# A minibinder against Internalin B

The starting design was a 72-residue minibinder with two helices, and it could not be placed reliably on its target, Internalin B from Candidatus Venteria ishoeyi. All structures and binding outcomes described here were computed, not measured.

Target sequence: MQYPYFYRHDYPSESFVSLNVALWTEQFGAWKHFSQVAEAMALTQLSLMGCKNLNSLKRIVKLKGLQWLVLSDTGVTNLSPLAACSALEELWLDNTGVTDVSPLAACSALESLYLNNTGVMDVNLLAACSTLREIHLNNTGVTDVSLLAASSALEWLNLSNTGVTDVSMLQREGLTIIGVKEE

Starting design: MSEPMRIINAILWFFKSLRERLRGLNPVIVIRVGDFTVRIELEGGRAARVEVDAADEEDKAYLKYRARRIFR

Folding the sequences together gives this model.
């Protein structure tokens, strides 16, 4: 799959730089060098999808303005550094070895979270993330989402291929639940 | 999520970052990746109409939800 390039828009009234570098960092293993460049560019969007050799997010703390982060198909497991990314609105962790999402409690702007195909089994802390609008838990070991009844902003919940069988406490107008039939 | 849908989501997020510049225009955004097509008519930076062509009804519903939320 072809990955996007450096995108720069420096036309009148602003300059925004969005950077998708998953192929570049994977191909060259240059995450340290890239993080220094990304910090200088005040990056808001970053995809490291498919960077199998990426297993540490220590340098992510420098990218404080990140709003959108894709870590799909990486070797990442430790999310502690993301506690510094308080502007994060969308996070993709699908197909990673993540099991502990407790650091995401500090991501007070988080709206979209993709945890499909991970080892996550306990999502109780996500009930405290009052800004979440969509959560994807398909193909996880999750069996109980009853505490998400408190997640009043939630609009989309994917539970396909999970052990969840009862979502009656979550049913309400404005919430679409995928992968579980109502009883 | 399929790879085409991930690409569509990235493109939608990119247009979200341009939303304030698009407020003075009524653009039509058309995104085609693989067998997916997402067509969004914007008015005042908001999604006035969203049309999705996708083989799977669940994927279609999700992309409609996504596009409407991005430009709410």
């Amino acid at each position: 799959m072809q990955y996007p390039y450096f995108y720069r828009h420096d036309y009148p009234s602003e300059s925004f730089v969005s950077l998708n570098v998953a192929l570049w960092t994977e191909q060259f293993g240059a995450w340290k060098h890239f993080s220094q460049v990304a910090e200088a560019m005040a990056l808001t969007q970053l995809s490291l999808m498919g960077c199998k050799n990426l297993n540490s997010l220590k340098r992510i703390v420098k990218l404080k303005g990140l709003q959108w982060l894709v870590l799909s198909d990486t070797g990442v497991t430790n999310l502690s550094p993301l506690a510094a990314c308080s502007a994060l609105e969308e996070l993709w962790l699908d197909n990673t070895g993540v099991t502990d999402v407790s650091p995401l409690a500090a991501c007070s702007a988080l709206e979209s979270l993709y945890l499909n195909n991970t080892g996550v089994m306990d999502v109780n802390l996500l009930a405290a993330c009052s800004t979440l609008r969509e959560i994807h838990l398909n193909n996880t070991g999750v069996t109980d989402v009853s505490l998400l009844a408190a997640s009043s902003a939630l609009e989309w919940l994917n539970l396909s291929n999970t052990g969840v069988t009862d979502v009656s406490m979550l049913q309400r107008e404005g919430l679409t639940i995928i992968g579980v039939k109502e009883e | 999520m399929s790879e085409p849908m991930r690409i569509i989501n990235a493109i939608l997020w990119f247009f979200k970052s341009l939303r304030e510049r698009l407020r003075g225009l009524n653009p039509v955004i058309v995104i085609r990746v693989g067998d997916f097509t997402v067509r969004i008519e914007l008015e005042g930076g908001r999604a006035a109409r969203v049309e999705v062509d996708a083989a799977d009804e669940e994927d279609k519903a999700y992309l409609k939800y996504r596009a409407r939320r991005i430009f709410r």

Each trial was compared with the baseline, the best design up to that point. Substitutions are always in the binder, and the residues they contact belong to the target.

## Loop and helix positions

Trial 1 put lysine in place of Gly34, a loop residue with no known partners while the binder's placement was unsettled. Predicted affinity stayed about level with the baseline. The placement remained uncertain, and glycine was kept.

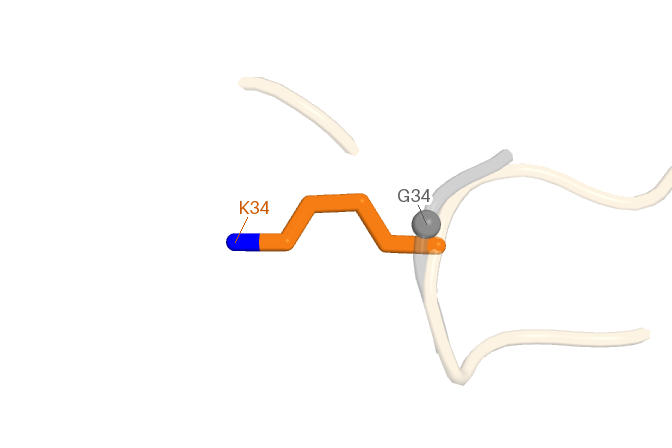
Lysine in place of Gly34, with no target residue near enough to draw; close-ups show old side chains in gray, new ones in orange and target residues in blue. Throughout, dashed lines are the polar contacts of just the one model drawn; the discussion ignores those that don't recur across predictions.

Trial 2 put phenylalanine in place of Tyr62 in helix 2, whose contacts were also undefined. The binder was predicted to grip the target worse. The substitution removed a hydroxyl, but neither model was reliable enough to show why that mattered.

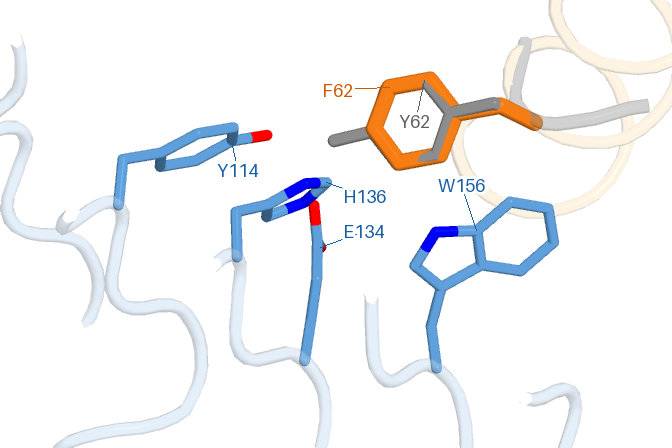
Phenylalanine in place of Tyr62, with target Tyr114, Glu134, His136 and Trp156.

In trial 3, lysine stood in place of Arg21, a helix 1 residue without assignable contacts. The modelled interface bound much as before. The positive charge was preserved, the binder still had no settled position, and arginine stayed.

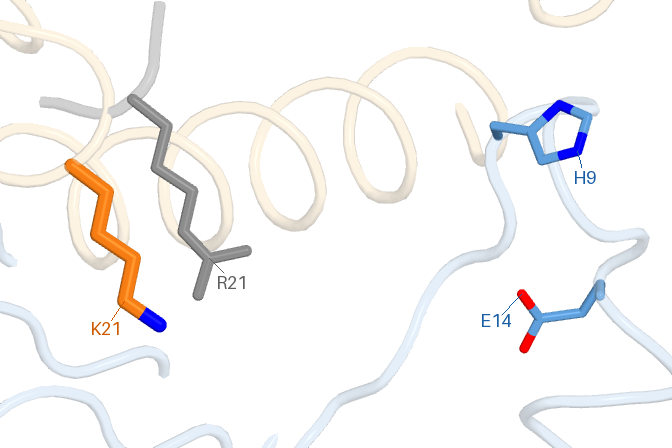
Lysine in place of Arg21, near the target's His9 and Glu14.

Trial 4 tested lysine in place of Tyr65 in helix 2, again with no known partners. This made for a worse predicted binder. An aromatic ring gave way to a flexible, charged chain, but there were no dependable contacts to explain the loss.

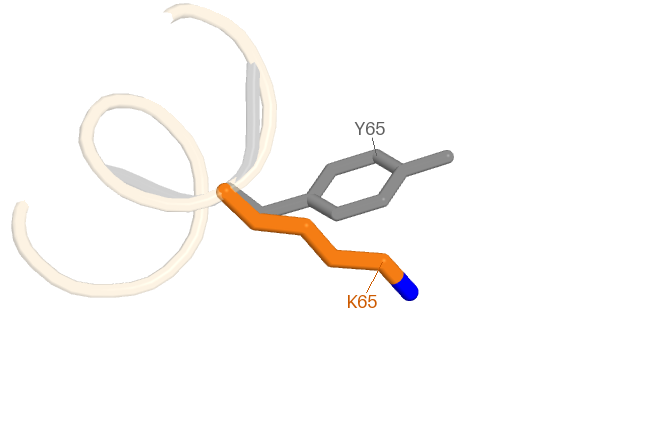
Lysine in place of Tyr65, with the old binder laid onto the new pose and no target residue in range.

## The face of helix 1

Trial 5 combined glutamine in place of Met5 with histidine in place of Asn9, both in helix 1 and neither with defined contacts. The pair strongly favored predicted binding and became the baseline. The binder now had a credible position, with His9 against Val70 and Trp92 and Gln5 just grazing Asn116. The histidine ring may have given the helix a foothold on that hydrophobic patch, although neither substitution was tested alone.

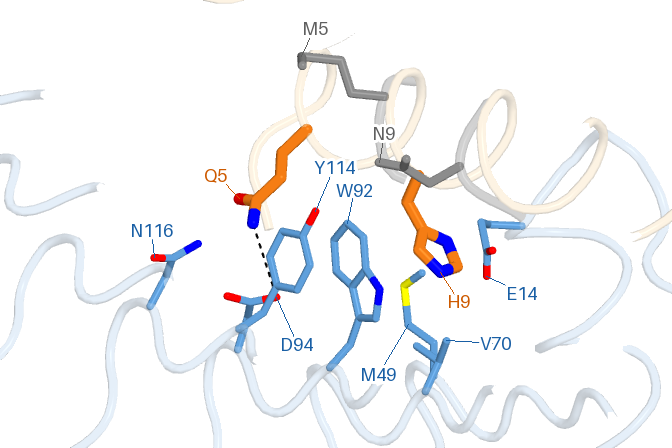
Histidine in place of Asn9 and glutamine in place of Met5, with target residues including Val70, Trp92 and Asn116.

Trial 6 put glycine in place of Ala10, a helix 1 residue with no consistent target contact. Of the two designs, the baseline was by far the better predicted binder. Gly10 brushed Phe16 and Trp68, and the binder shifted. Its Arg6 gained salt bridges to Asp73 and Asp94, but His9 left Val70 and Met1 left Met49 and Ser72. Glycine's flexibility may have loosened the helix.

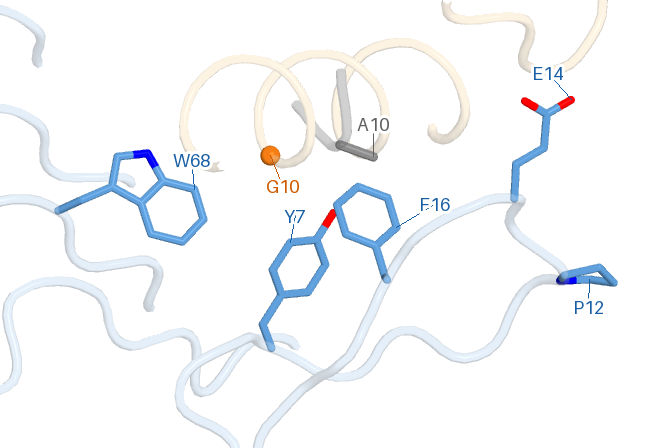
Glycine in place of Ala10, with target residues including Phe16 and Trp68.

Trial 7 paired phenylalanine in place of Leu12, which rested on Trp68, with serine in place of Arg21, which had no lasting partner. Predicted affinity fell far below the baseline, and the binder lost its defined position. The larger ring may have crowded Trp68, or serine may have weakened helix 1; the effects could not be separated.

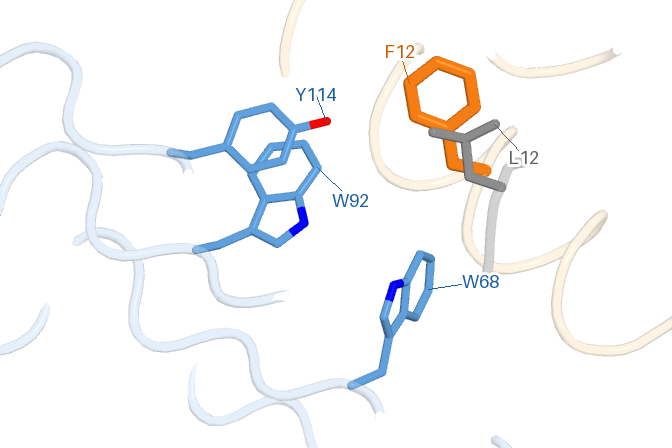
Phenylalanine in place of Leu12, with target Trp68, Trp92 and Tyr114.

Trial 8 tested valine in place of Ser17, which hydrogen-bonded to Gln45 from helix 1. The modelled grip weakened. Val17 lay against Tyr5 and the binder's Trp13 reached Phe6, but these contacts apparently did not make up for the lost hydrogen bond or valine's poorer fit in a helix.

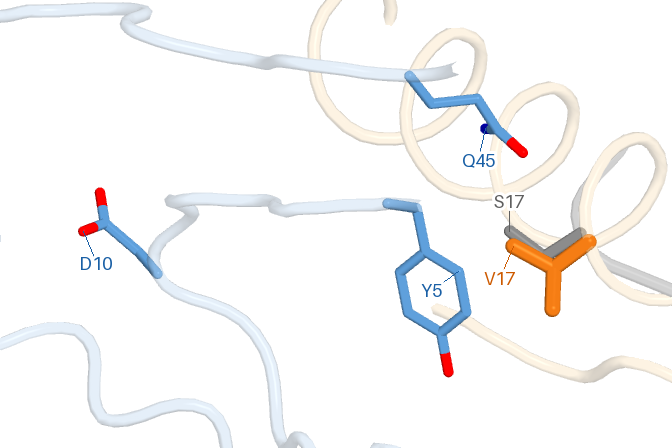
Valine in place of Ser17, with target Tyr5, Asp10 and Gln45.

## Aromatic and acidic patches beneath the helices

Trial 9 combined glutamate in place of Lys16 with phenylalanine in place of Tyr62. From helix 1, Lys16 had leaned on Gln45 and Trp68, hydrogen-bonded to Gln67 and formed a salt bridge with Glu89. Tyr62 had hydrogen-bonded to Tyr114, Glu134 and His136 and touched Trp156. The variant was predicted to bind far worse and could no longer be placed reliably. Glu16 might have been repelled by Glu89, and Phe62 lacked a hydrogen-bonding group, so either could have contributed.

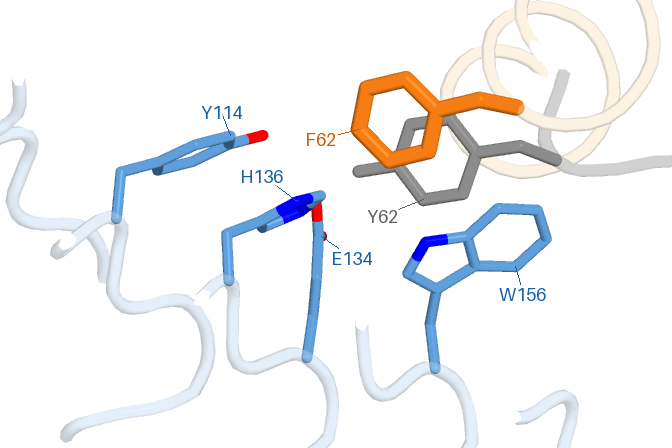
Phenylalanine in place of Tyr62 in the double variant, with target Tyr114, Glu134, His136 and Trp156.

Trial 10 put histidine in place of Tyr62, with its hydrogen bonds to Tyr114, Glu134 and His136. This made for a better predicted binder and was carried forward. His62 kept the bonds to Tyr114 and Glu134 and nestled against Tyr114, His136 and Trp156, while the binder's Arg66 lost its packing against Glu134. A compact polar ring seemed to suit this site, offering the hydrogen bonding that phenylalanine lacked with less bulk than tyrosine.

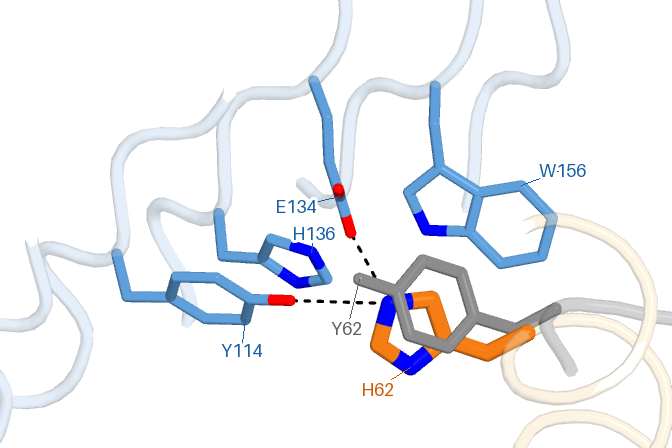
Histidine in place of Tyr62, among target Tyr114, Glu134, His136 and Trp156.

Trial 11 tested leucine in place of Tyr65, which lay across Glu134, Glu155 and Trp156 and hydrogen-bonded to Glu155 and the Arg133 backbone. The substitution strongly disfavored predicted binding. Leu65 still touched Glu155 and Trp156 but made neither hydrogen bond, and the binder shifted, its Arg69 gaining a salt bridge to Glu155. Since lysine had also done worse, the site probably needed both tyrosine's ring and its hydroxyl.

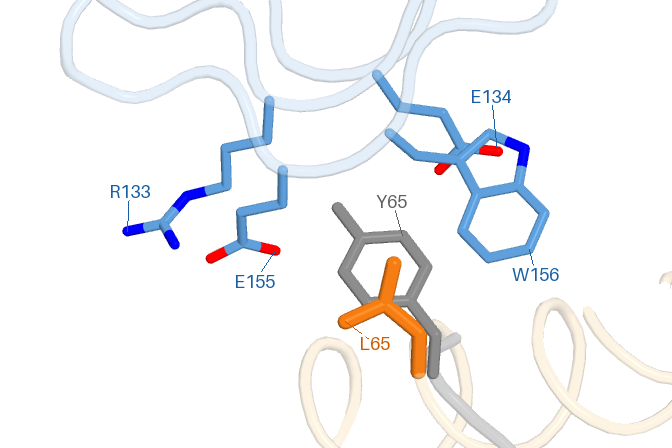
Leucine in place of Tyr65, with target Arg133, Glu134, Glu155 and Trp156.

Trial 12 put aspartate in place of Ala10, which in this baseline touched Phe16. The baseline was much the better of the two in predicted binding, and the variant had no dependable placement. A charge beside an aromatic surface was probably costly, and aspartate, like glycine, supports a helix less well than alanine.

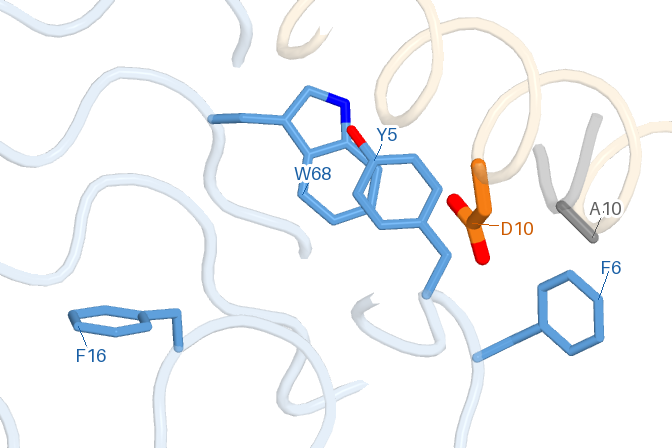
Aspartate in place of Ala10, with target Tyr5, Phe6, Phe16 and Trp68.

Trial 13 put tyrosine in place of Lys16, the residue contacting Gln45, Gln67, Trp68 and Glu89. Predicted affinity improved, and the variant became the baseline. Tyr16 lay against Gln45, Gln67 and Trp68 and hydrogen-bonded to Gln67 and Glu89. The binder shifted, its Trp13 gaining contact with Trp68 as its Ile70 lost it. A broad ring with a polar tip evidently served better than the salt bridge.

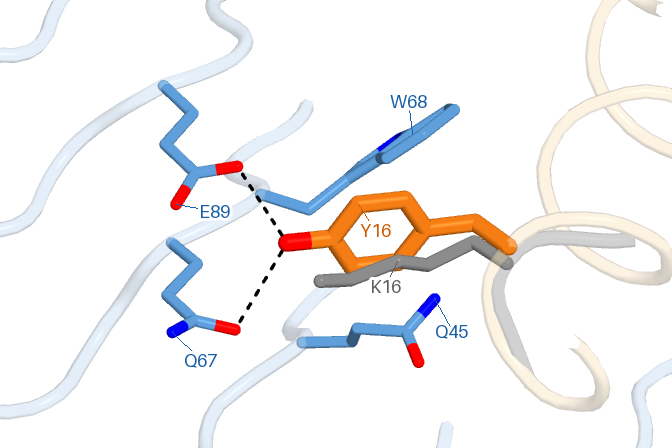
Tyrosine in place of Lys16, with target Gln45, Gln67, Trp68 and Glu89.

Trial 14 returned to lysine in place of Arg21, which now formed a salt bridge with Glu14. The binder was predicted to grip about the same, so the baseline stood. Lys21 made no persistent contact, suggesting that the bridge contributed little.

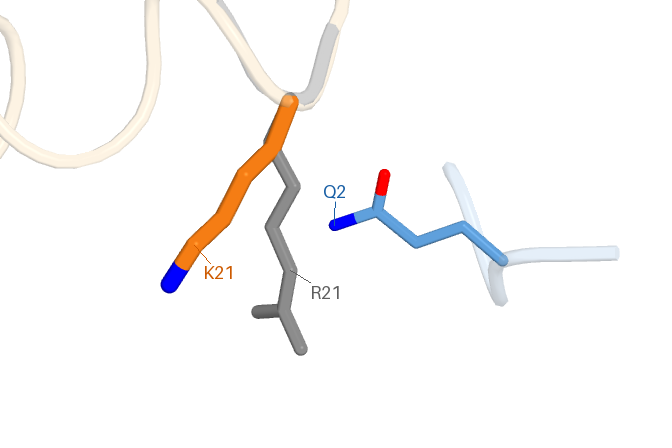
Lysine in place of Arg21, near target Gln2, with the old binder laid onto the new pose.

Trial 15 combined glutamate in place of Trp13 with tryptophan in place of Tyr65. Trp13 had spread from helix 1 over Phe16, Ser18, Gln45, Leu46, Ser47, Trp68 and Val70, while Tyr65 held Arg133, Glu134, Glu155 and Trp156. The modelled interface bound far worse, and the binder's position became uncertain. Putting a charge on a largely hydrophobic patch and losing tyrosine's hydroxyl were both plausible causes.

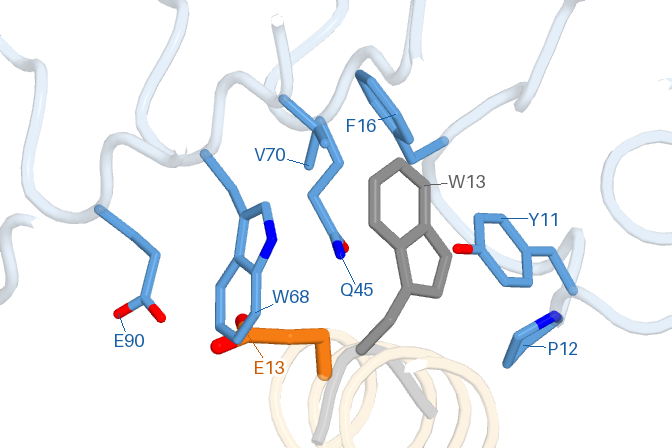
Glutamate in place of Trp13, with target residues including Phe16, Trp68 and Val70, the variant laid onto the earlier design's pose.

Trial 16 tested tryptophan in place of His9, which sat among Met49, Trp68, Val70 and Trp92 and hydrogen-bonded to Trp68. This made for a far worse predicted binder, with no reliable placement. The double ring was probably too large for the space histidine had filled.

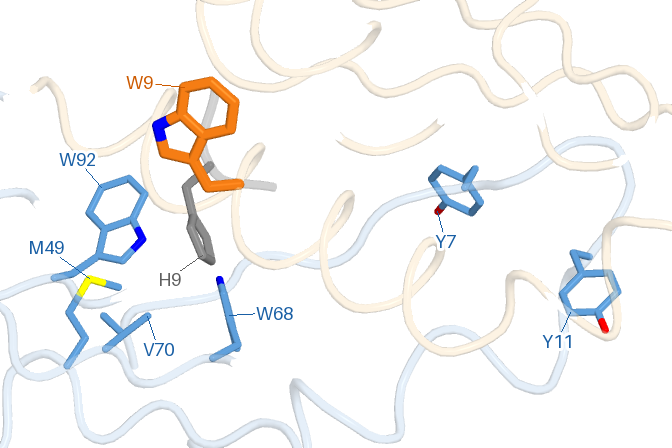
Tryptophan in place of His9, with target residues including Met49, Trp68, Val70 and Trp92.

## The whole interface

The best design came from trial 13 and carried Gln5, His9, Tyr16 and His62. It had a confidently modelled interface and was predicted to bind far better than the start.

Final design: MSEPQRIIHAILWFFYSLRERLRGLNPVIVIRVGDFTVRIELEGGRAARVEVDAADEEDKAHLKYRARRIFR

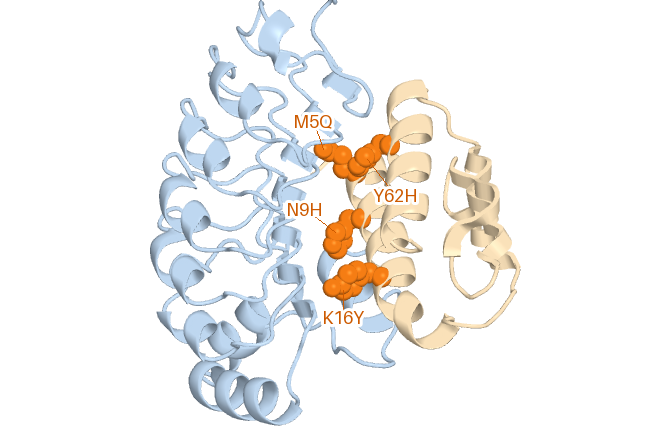
The final complex, with the target pale blue, the binder pale orange and side chains that differ from the start as orange spheres.

On helix 1, the predictions favored a small polar ring at position 9 between target Val70 and Trp92, helix-supporting alanine at 10, tyrosine at 16 reaching Gln67 and Glu89, and serine over valine at 17. Leu12 and Trp13 covered the area around target Trp68, though they were only changed alongside other positions. Position 21 accepted arginine or lysine.

On helix 2, they favored hydrogen-bonding rings beside target Trp156: histidine at 62 and tyrosine at 65. The binder's Arg66 and Arg69, both untested, formed salt bridges with the acidic patch of Glu90, Glu111 and Glu134.

The predictions argued against extra bulk at 9, glycine at 10, acidic side chains on the contact face of helix 1, and removing the polar ring groups at 62 and 65. Overall, they favored well-fitting aromatic rings that both covered the target's surface and hydrogen-bonded to it.